# Fitting an antibody to a methyltransferase DNA-binding domain

How does a binder cover a surface where charged arginines sit among small glycines and oily side chains? Burying nonpolar surface is generally favorable, but polar groups that lose their water need new partners. This is the problem an antibody Fv faces on a bacterial methylated-DNA-[protein]-cysteine S-methyltransferase DNA binding domain-containing protein. All structures and binding changes here are computed rather than measured.

Target: MVDQDVLVERVLRAVEQVPPGRVVSYGDLAGLVGIGPRQVGSLMRHWGANVAWWRVTNHAGDFPADLLARARPHWEREGIEVKPNGLGCRIAAYRVDLEQLARDYACATDGLGGSDTAG

Starting antibody: VH: QVQLVQSGAEVKKPGASVKVSCKASGYTFISAIINWVRQATGQGLEWMGWMYPHDGQTGYAQKFQGRVTMTRNTSISTAYMELSSLRSEDTAVYYCAREEEPLLFLPDLGMDVWGQGTTVTVSS VL: QSVLTQPPSVSAAPGQKVTISCSGSSSNIGFFDVYWYQQLPGTAPKLLIYSNNKRPSGIPDRFSGSKSGTSATLGITGLQTGDEADYYCGTNDSSLLTSGVFGGGTKLTVL

Predicted complex (target, then binder):
Amino acid sequence: MVDQDVLVERVLRAVEQVPPGRVVSYGDLAGLVGIGPRQVGSLMRHWGANVAWWRVTNHAGDFPADLLARARPHWEREGIEVKPNGLGCRIAAYRVDLEQLARDYACATDGLGGSDTAG
Amino acid sequence: QVQLVQSGAEVKKPGASVKVSCKASGYTFISAIINWVRQATGQGLEWMGWMYPHDGQTGYAQKFQGRVTMTRNTSISTAYMELSSLRSEDTAVYYCAREEEPLLFLPDLGMDVWGQGTTVTVSS
Amino acid sequence: QSVLTQPPSVSAAPGQKVTISCSGSSSNIGFFDVYWYQQLPGTAPKLLIYSNNKRPSGIPDRFSGSKSGTSATLGITGLQTGDEADYYCGTNDSSLLTSGVFGGGTKLTVL
């Protein structure tokens, strides 16, 4: 059985490895941590305020309007521009290097309990 | 209006494969996750896996790992589930169901739209 | 073999109240949101409750959900003959990582 606290830490530490000016999608995090997107969504809903949540977007780079308004000051500071339709960022322009993220994630979660599927 | 329409009933022999299609309309296909769920006659619902149409990423229930493949063709908004090495125990109705992509800090709606189901009969 | 346990059947008269339980563990109901699905005879399942206790548009308020610890409950008041169906709870499970789970289902008979 995977300890729930370890699972939460795996997701939060994955987000912590996303550098300023870069973004990642829920699907990217799901693939990295080895859990479903619904599970990532639930964990971020409950604990996401503790990390740089403005670097986690949907597949298109979008936020709901309320969250986008809260993300804009962070994005301005980090150099992430809102795309022409006003819904978010161009995720392809800002997506983190996923191979580097996987390496940083593996390092950051080294020594955590539970199943470790780092490649 | 949001709709999932599945391919018609299939009759297969043990050892064959089946591929069920699920055509989506009324929403942005790549913005939502497609789940596959089956139900044998007189039995409960059994979750098989999910597929994220945007990039084709999948997750399969352990029971089906190695026998199931979930794919899509985004140009025609269609998801597919292929189950190989069929056995009589695979006789069931197979459903596709849509689940919206997670939104930060908002609750997930679950599987809010279901296809009509596709009956697959495996007989020797 | 369902990770989530539901009674196989329940029954009550029209106008009455019924509850359907769903028992799980700390790895599923105790950690993740619970969903309920209604399956009328011969039809596909329909989402009835999400986020433990919320109703999608079009679901009347006589359907309610709740969760406490590792158990969830579906409540139906003002029971109607049209409520006769199978009811499934569903959730995620942290020990299965990539898999959702359903309860075994409860057949509601309205007598």

Antibody residues are marked VH or VL and numbered sequentially along each chain; unmarked residues belong to the target. Each trial is compared with the parent sequence, the best design so far, and only improvements carry forward.

## Trial 1

Does VL S94->N compromise binding? Yes, predicted binding weakens. In CDR-L3, serine only grazes the target, whereas asparagine hydrogen-bonds to Q4 and rests against L7. However, VL N92 loses its hydrogen bond to R38 and VH P102 leaves Y26, which may outweigh the gain.

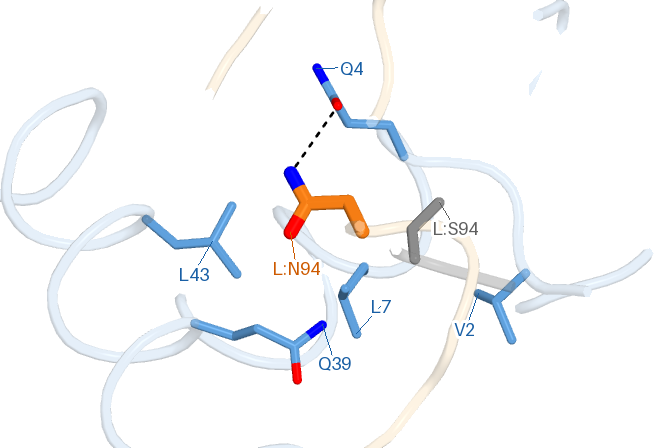
VL S94->N near Q4, L7 and Q39, with the old side chain gray, the new one orange and target residues blue. In every panel, a dashed line is a polar contact in that particular model; the text goes by what most predictions agree on, which may be fewer bonds.

## Trial 2

Should VH E101->S be avoided? Yes, modelled binding drops. This CDR-H3 glutamate lies against N58 and H59, hydrogen-bonding to the histidine's backbone and side chain. Serine keeps none of this, presumably because it is too short.

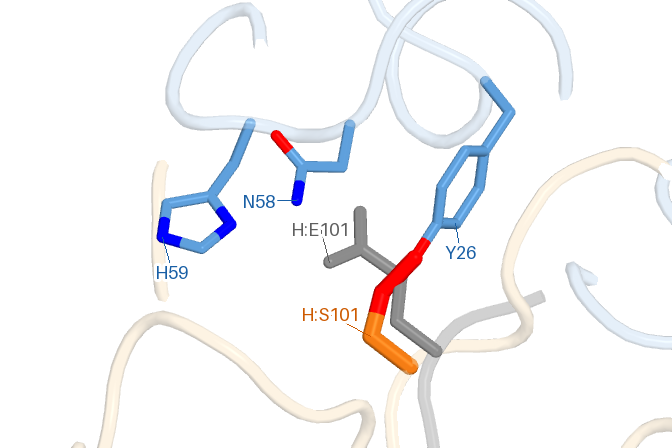
VH E101->S beside Y26, N58 and H59.

## Trial 3

Weaker or stronger: the binder with VH E101->H and VL Y35->E? Far weaker, the model predicts. The pair removes the glutamate holding H59 and a CDR-L1 tyrosine skimming R38. The variant cannot be placed reliably on the target, so its contacts offer no explanation.

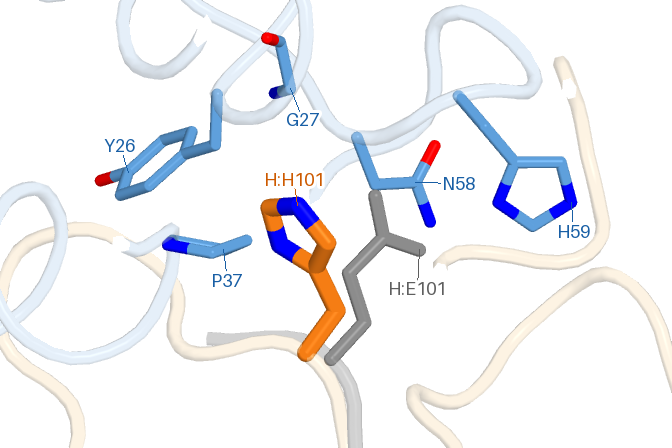
VH E101->H with Y26, N58 and H59.

## Trial 4

What happens with VH F105->H and VL Y35->P? Binding is expected to deteriorate. The CDR-H3 phenylalanine nestles among R45, G48, A49, W53 and L67; the more polar histidine retains only L67. Lost packing is a plausible cause, though proline could also strain the VL backbone.

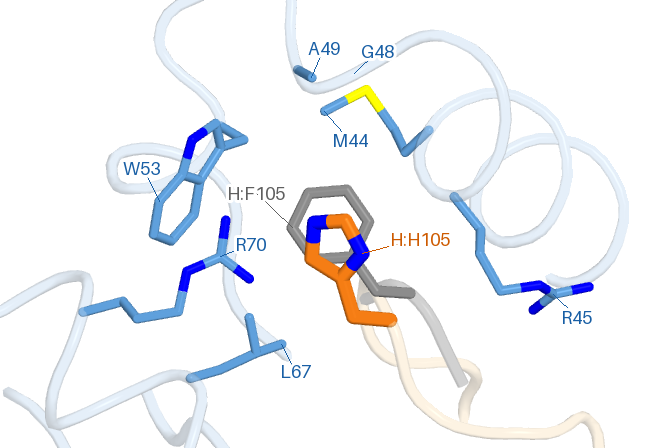
VH F105->H among R45, G48, A49, W53 and L67.

## Trial 5

True or false: VH S31->L with VL D93->G strengthens binding? False; predicted binding weakens. Leucine makes fuller contact with H59 from CDR-H1, but VH E101 stops packing there, and the CDR-L3 glycine loses a backbone hydrogen bond to Q39. Either mutation could be responsible.

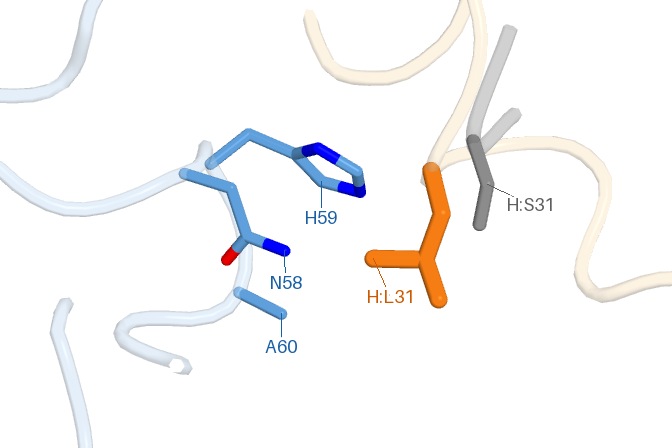
VH S31->L near N58, H59 and A60.

## Trial 6

Does the variant with VH S31->D and VH L103->Q outperform the parent sequence? Yes, in the prediction, and both mutations carry forward. Aspartate hydrogen-bonds to H59, which serine hardly reaches, while the CDR-H3 glutamine preserves leucine's contact with P64. The new polar partner for histidine may explain the gain, but neither mutation is tested alone.

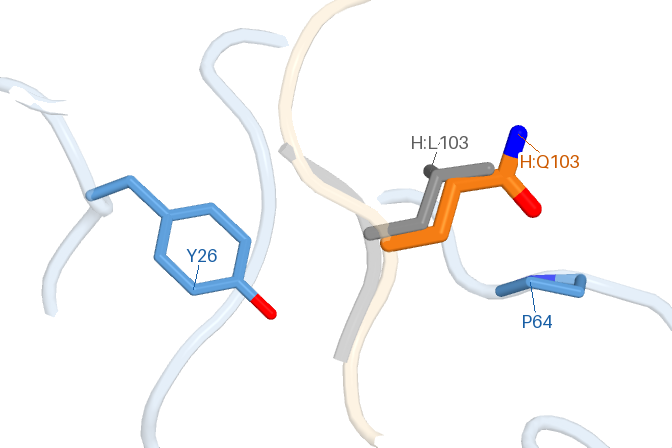
VH L103->Q beside Y26 and P64.

## Trial 7

Does VL G100->D compromise binding? No, computed binding improves, and the mutation joins the parent sequence. Glycine in CDR-L3 offers R38 almost nothing, whereas aspartate forms a salt bridge. R38 already pairs with VH E99, but arginine's broad, positive tip can engage two carboxylates.

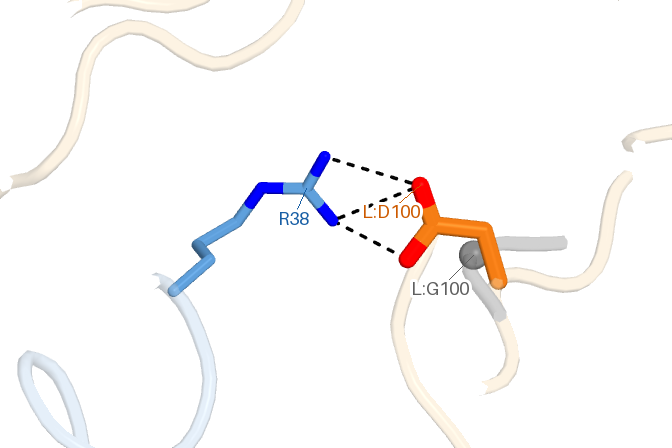
VL G100->D beside R38.

## Trial 8

Should VH I33->W with VL L96->Q be avoided? Yes, predicted binding drops sharply. In CDR-H1, tryptophan meets P37 as isoleucine does, and the CDR-L3 glutamine adds only a glancing contact with Q39. The contacts do not explain so large a loss.

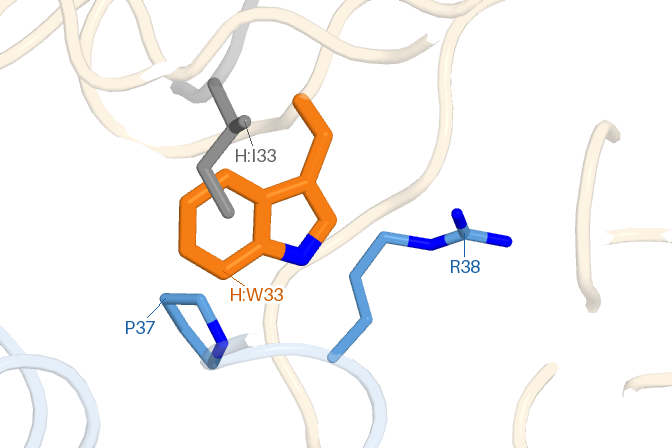
VH I33->W near P37 and R38.

## Trial 9

Weaker or stronger: the binder with VL F32->P and VL S95->E? Weaker, by prediction. In CDR-L1, proline trades phenylalanine's contacts with Q39 and S42 for H46, and VL S26 loses its backbone hydrogen bond to Q4. Glutamate touches M1 as serine does. The altered CDR-L1 is a plausible, unproven cause.

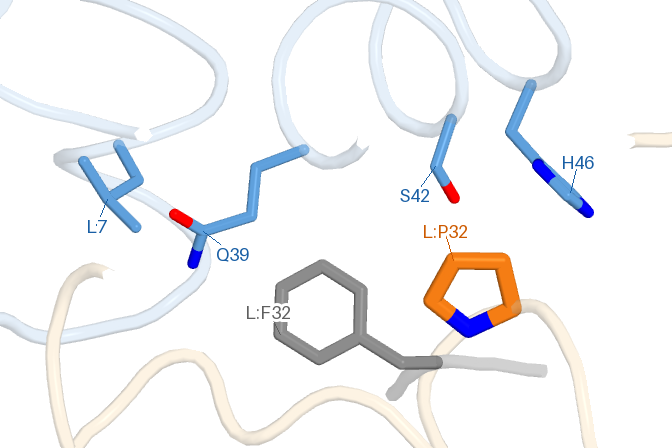
VL F32->P near Q39, S42 and H46.

## Trial 10

What happens with VH P102->Y and VL S27->H? Modelled binding deteriorates. Tyrosine hydrogen-bonds to R45 and the G41 backbone but gives up proline's packing against Y26 and P37, while VH L106 loses its bond to R45. VL position 27 remains peripheral. The new hydrogen bonds may not repay the lost fit.

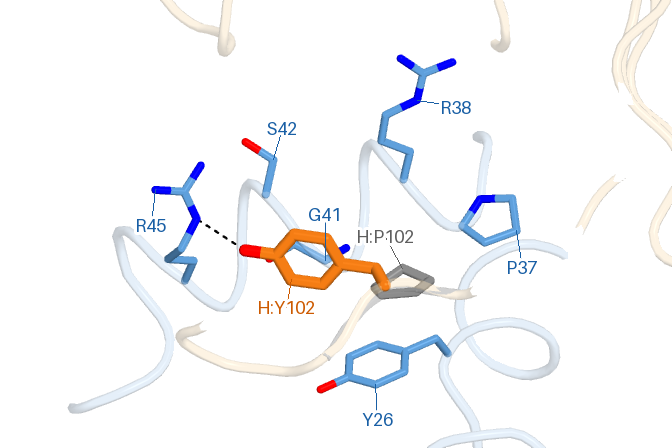
VH P102->Y among Y26, P37, G41 and R45.

## Trial 11

True or false: VH Y52->Q with VH Q103->F strengthens binding? False; it is predicted to weaken. Phenylalanine extends the P64 contact to N58 and F63. In CDR-H2, however, glutamine meets P37 instead of G27, VH Q57 loses its bond to G31, and VH D55 approaches the like-charged D28. These costs may exceed the packing gain.

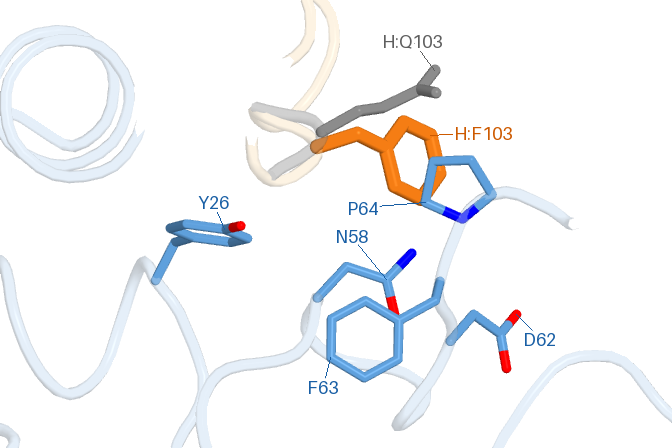
VH Q103->F near N58, F63 and P64.

## Trial 12

Does the variant with VH E101->S and VH L106->I outperform the parent sequence? No, its predicted binding is far poorer. Serine again abandons N58 and H59. Isoleucine, which branches closer to the backbone, loses leucine's backbone hydrogen bond to R45 and most of its P64 contact, apparently loosening CDR-H3 at a second point.

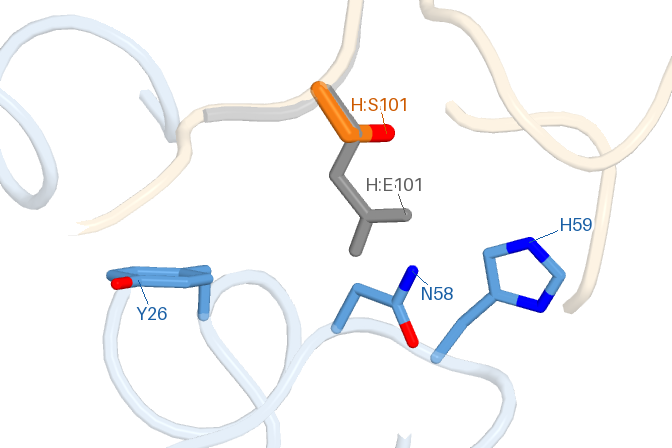
VH E101->S with Y26, N58 and H59.

## Trial 13

Do VL F32->W and VL D33->E compromise binding? No, predicted binding improves, and both carry forward. The larger ring keeps Q39 and S42 and adds L43. The longer acid retains the R45 salt bridge and adds a hydrogen bond to S42, while VL S94 gains one to Q4. Extra reach with similar chemistry seems to suit this helix, though the credit belongs to the pair.

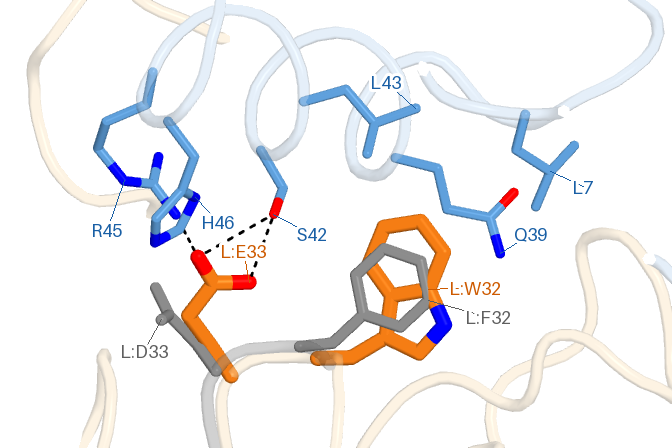
VL F32->W and VL D33->E beside Q39, S42, L43 and R45.

## Trial 14

Should VH W50->S with VH H54->D be avoided? Yes, computed binding drops. In CDR-H2, aspartate preserves histidine's contact with H59, but serine loses tryptophan's contacts with G36 and P37. Glycine and proline offer a good seat for a flat ring, so its removal may be the cost.

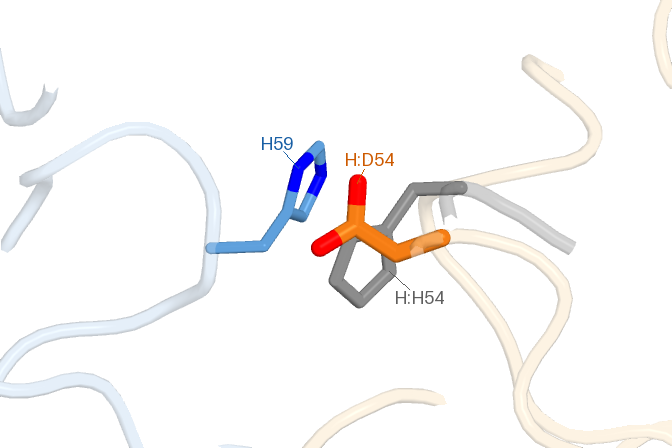
VH H54->D beside H59.

## Trial 15

Weaker or stronger: the binder with VH P102->L and VL S94->P? Much weaker in the model. Leucine keeps proline's partners and adds R38, but VH E101 loses its hold on H59. The VL proline exchanges a hydrogen bond to Q4 for packing against L7 and Q39. Removing one proline and adding another may distort both loops.

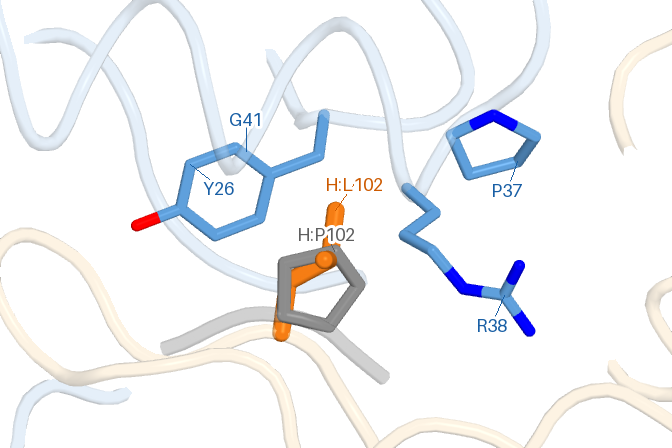
VH P102->L among Y26, P37, R38 and G41.

## Trial 16

What happens with VH E101->Q and VH D108->Y? Predicted binding deteriorates greatly. Glutamine still engages N58 and H59, and tyrosine still meets R38, although VL E33 loses its bond to S42. The contacts explain little; removing two negative charges near an arginine-bearing surface may matter, as may tyrosine's bulk.

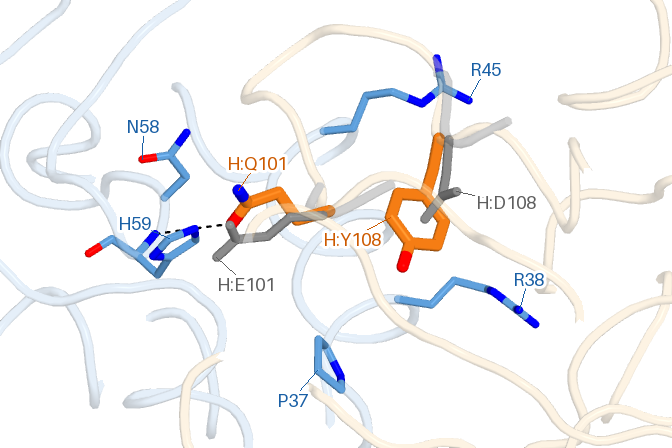
VH E101->Q and VH D108->Y near R38, R45, N58 and H59.

## Trial 17

True or false: VH L106->E with VH D108->N strengthens binding? False; predicted binding is essentially unchanged, and the parent sequence stays. Glutamate only brushes R45 and P64, which leucine engages, while asparagine keeps the R38 contact. Preserving the net charge of CDR-H3 may cushion the change.

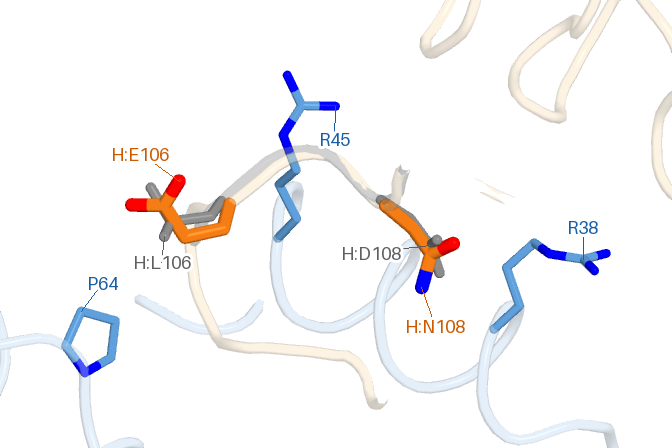
VH L106->E and VH D108->N near R38, R45 and P64.

## The best design

The top-ranked variant combines VH S31->D and VH L103->Q with VL F32->W, VL D33->E and VL G100->D. It is predicted to bind far better than the starting antibody.

Final sequence: VH: QVQLVQSGAEVKKPGASVKVSCKASGYTFIDAIINWVRQATGQGLEWMGWMYPHDGQTGYAQKFQGRVTMTRNTSISTAYMELSSLRSEDTAVYYCAREEEPQLFLPDLGMDVWGQGTTVTVSS VL: QSVLTQPPSVSAAPGQKVTISCSGSSSNIGFWEVYWYQQLPGTAPKLLIYSNNKRPSGIPDRFSGSKSGTSATLGITGLQTGDEADYYCGTNDSSLLTSDVFGGGTKLTVL

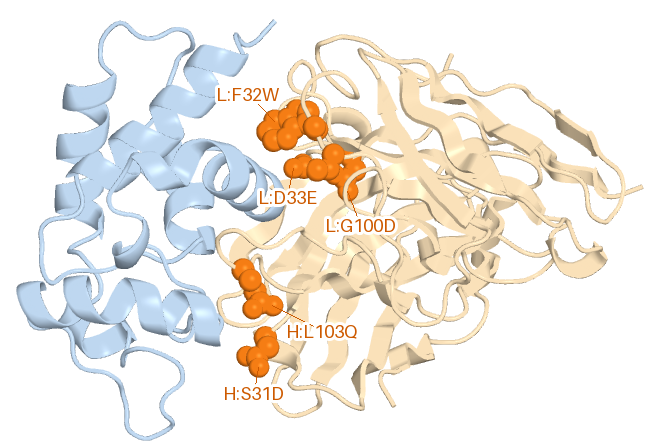
The final complex, with the target pale blue, the antibody pale orange and the changed side chains as orange spheres.

## What this target wants

The predictions favor acids facing the target's arginines: VH E99 and VL D100 at R38, and VL E33 at R45. At H59 they favor hydrogen-bonding carboxylates, VH D31 and VH E101. The evidence is cleanest for VL D100 and VH E101, each tested by a single mutation.

Around these, the favored design places aromatic rings: VH W50 over G36 and P37, VH F105 against W53 and L67, and VL W32 along Q39, S42 and L43. Compact VH P102 fits against Y26, P37 and G41. These preferences rest on paired mutations, while the nonpolar VH L104, beside M44 and W53, is never varied.

The predictions argue against shortening VH E101, and against combinations that strip those rings, remove net negative charge from CDR-H3, or add or remove loop prolines. A new contact is not enough to improve predicted binding, so weigh it against what the rest of the interface gives up.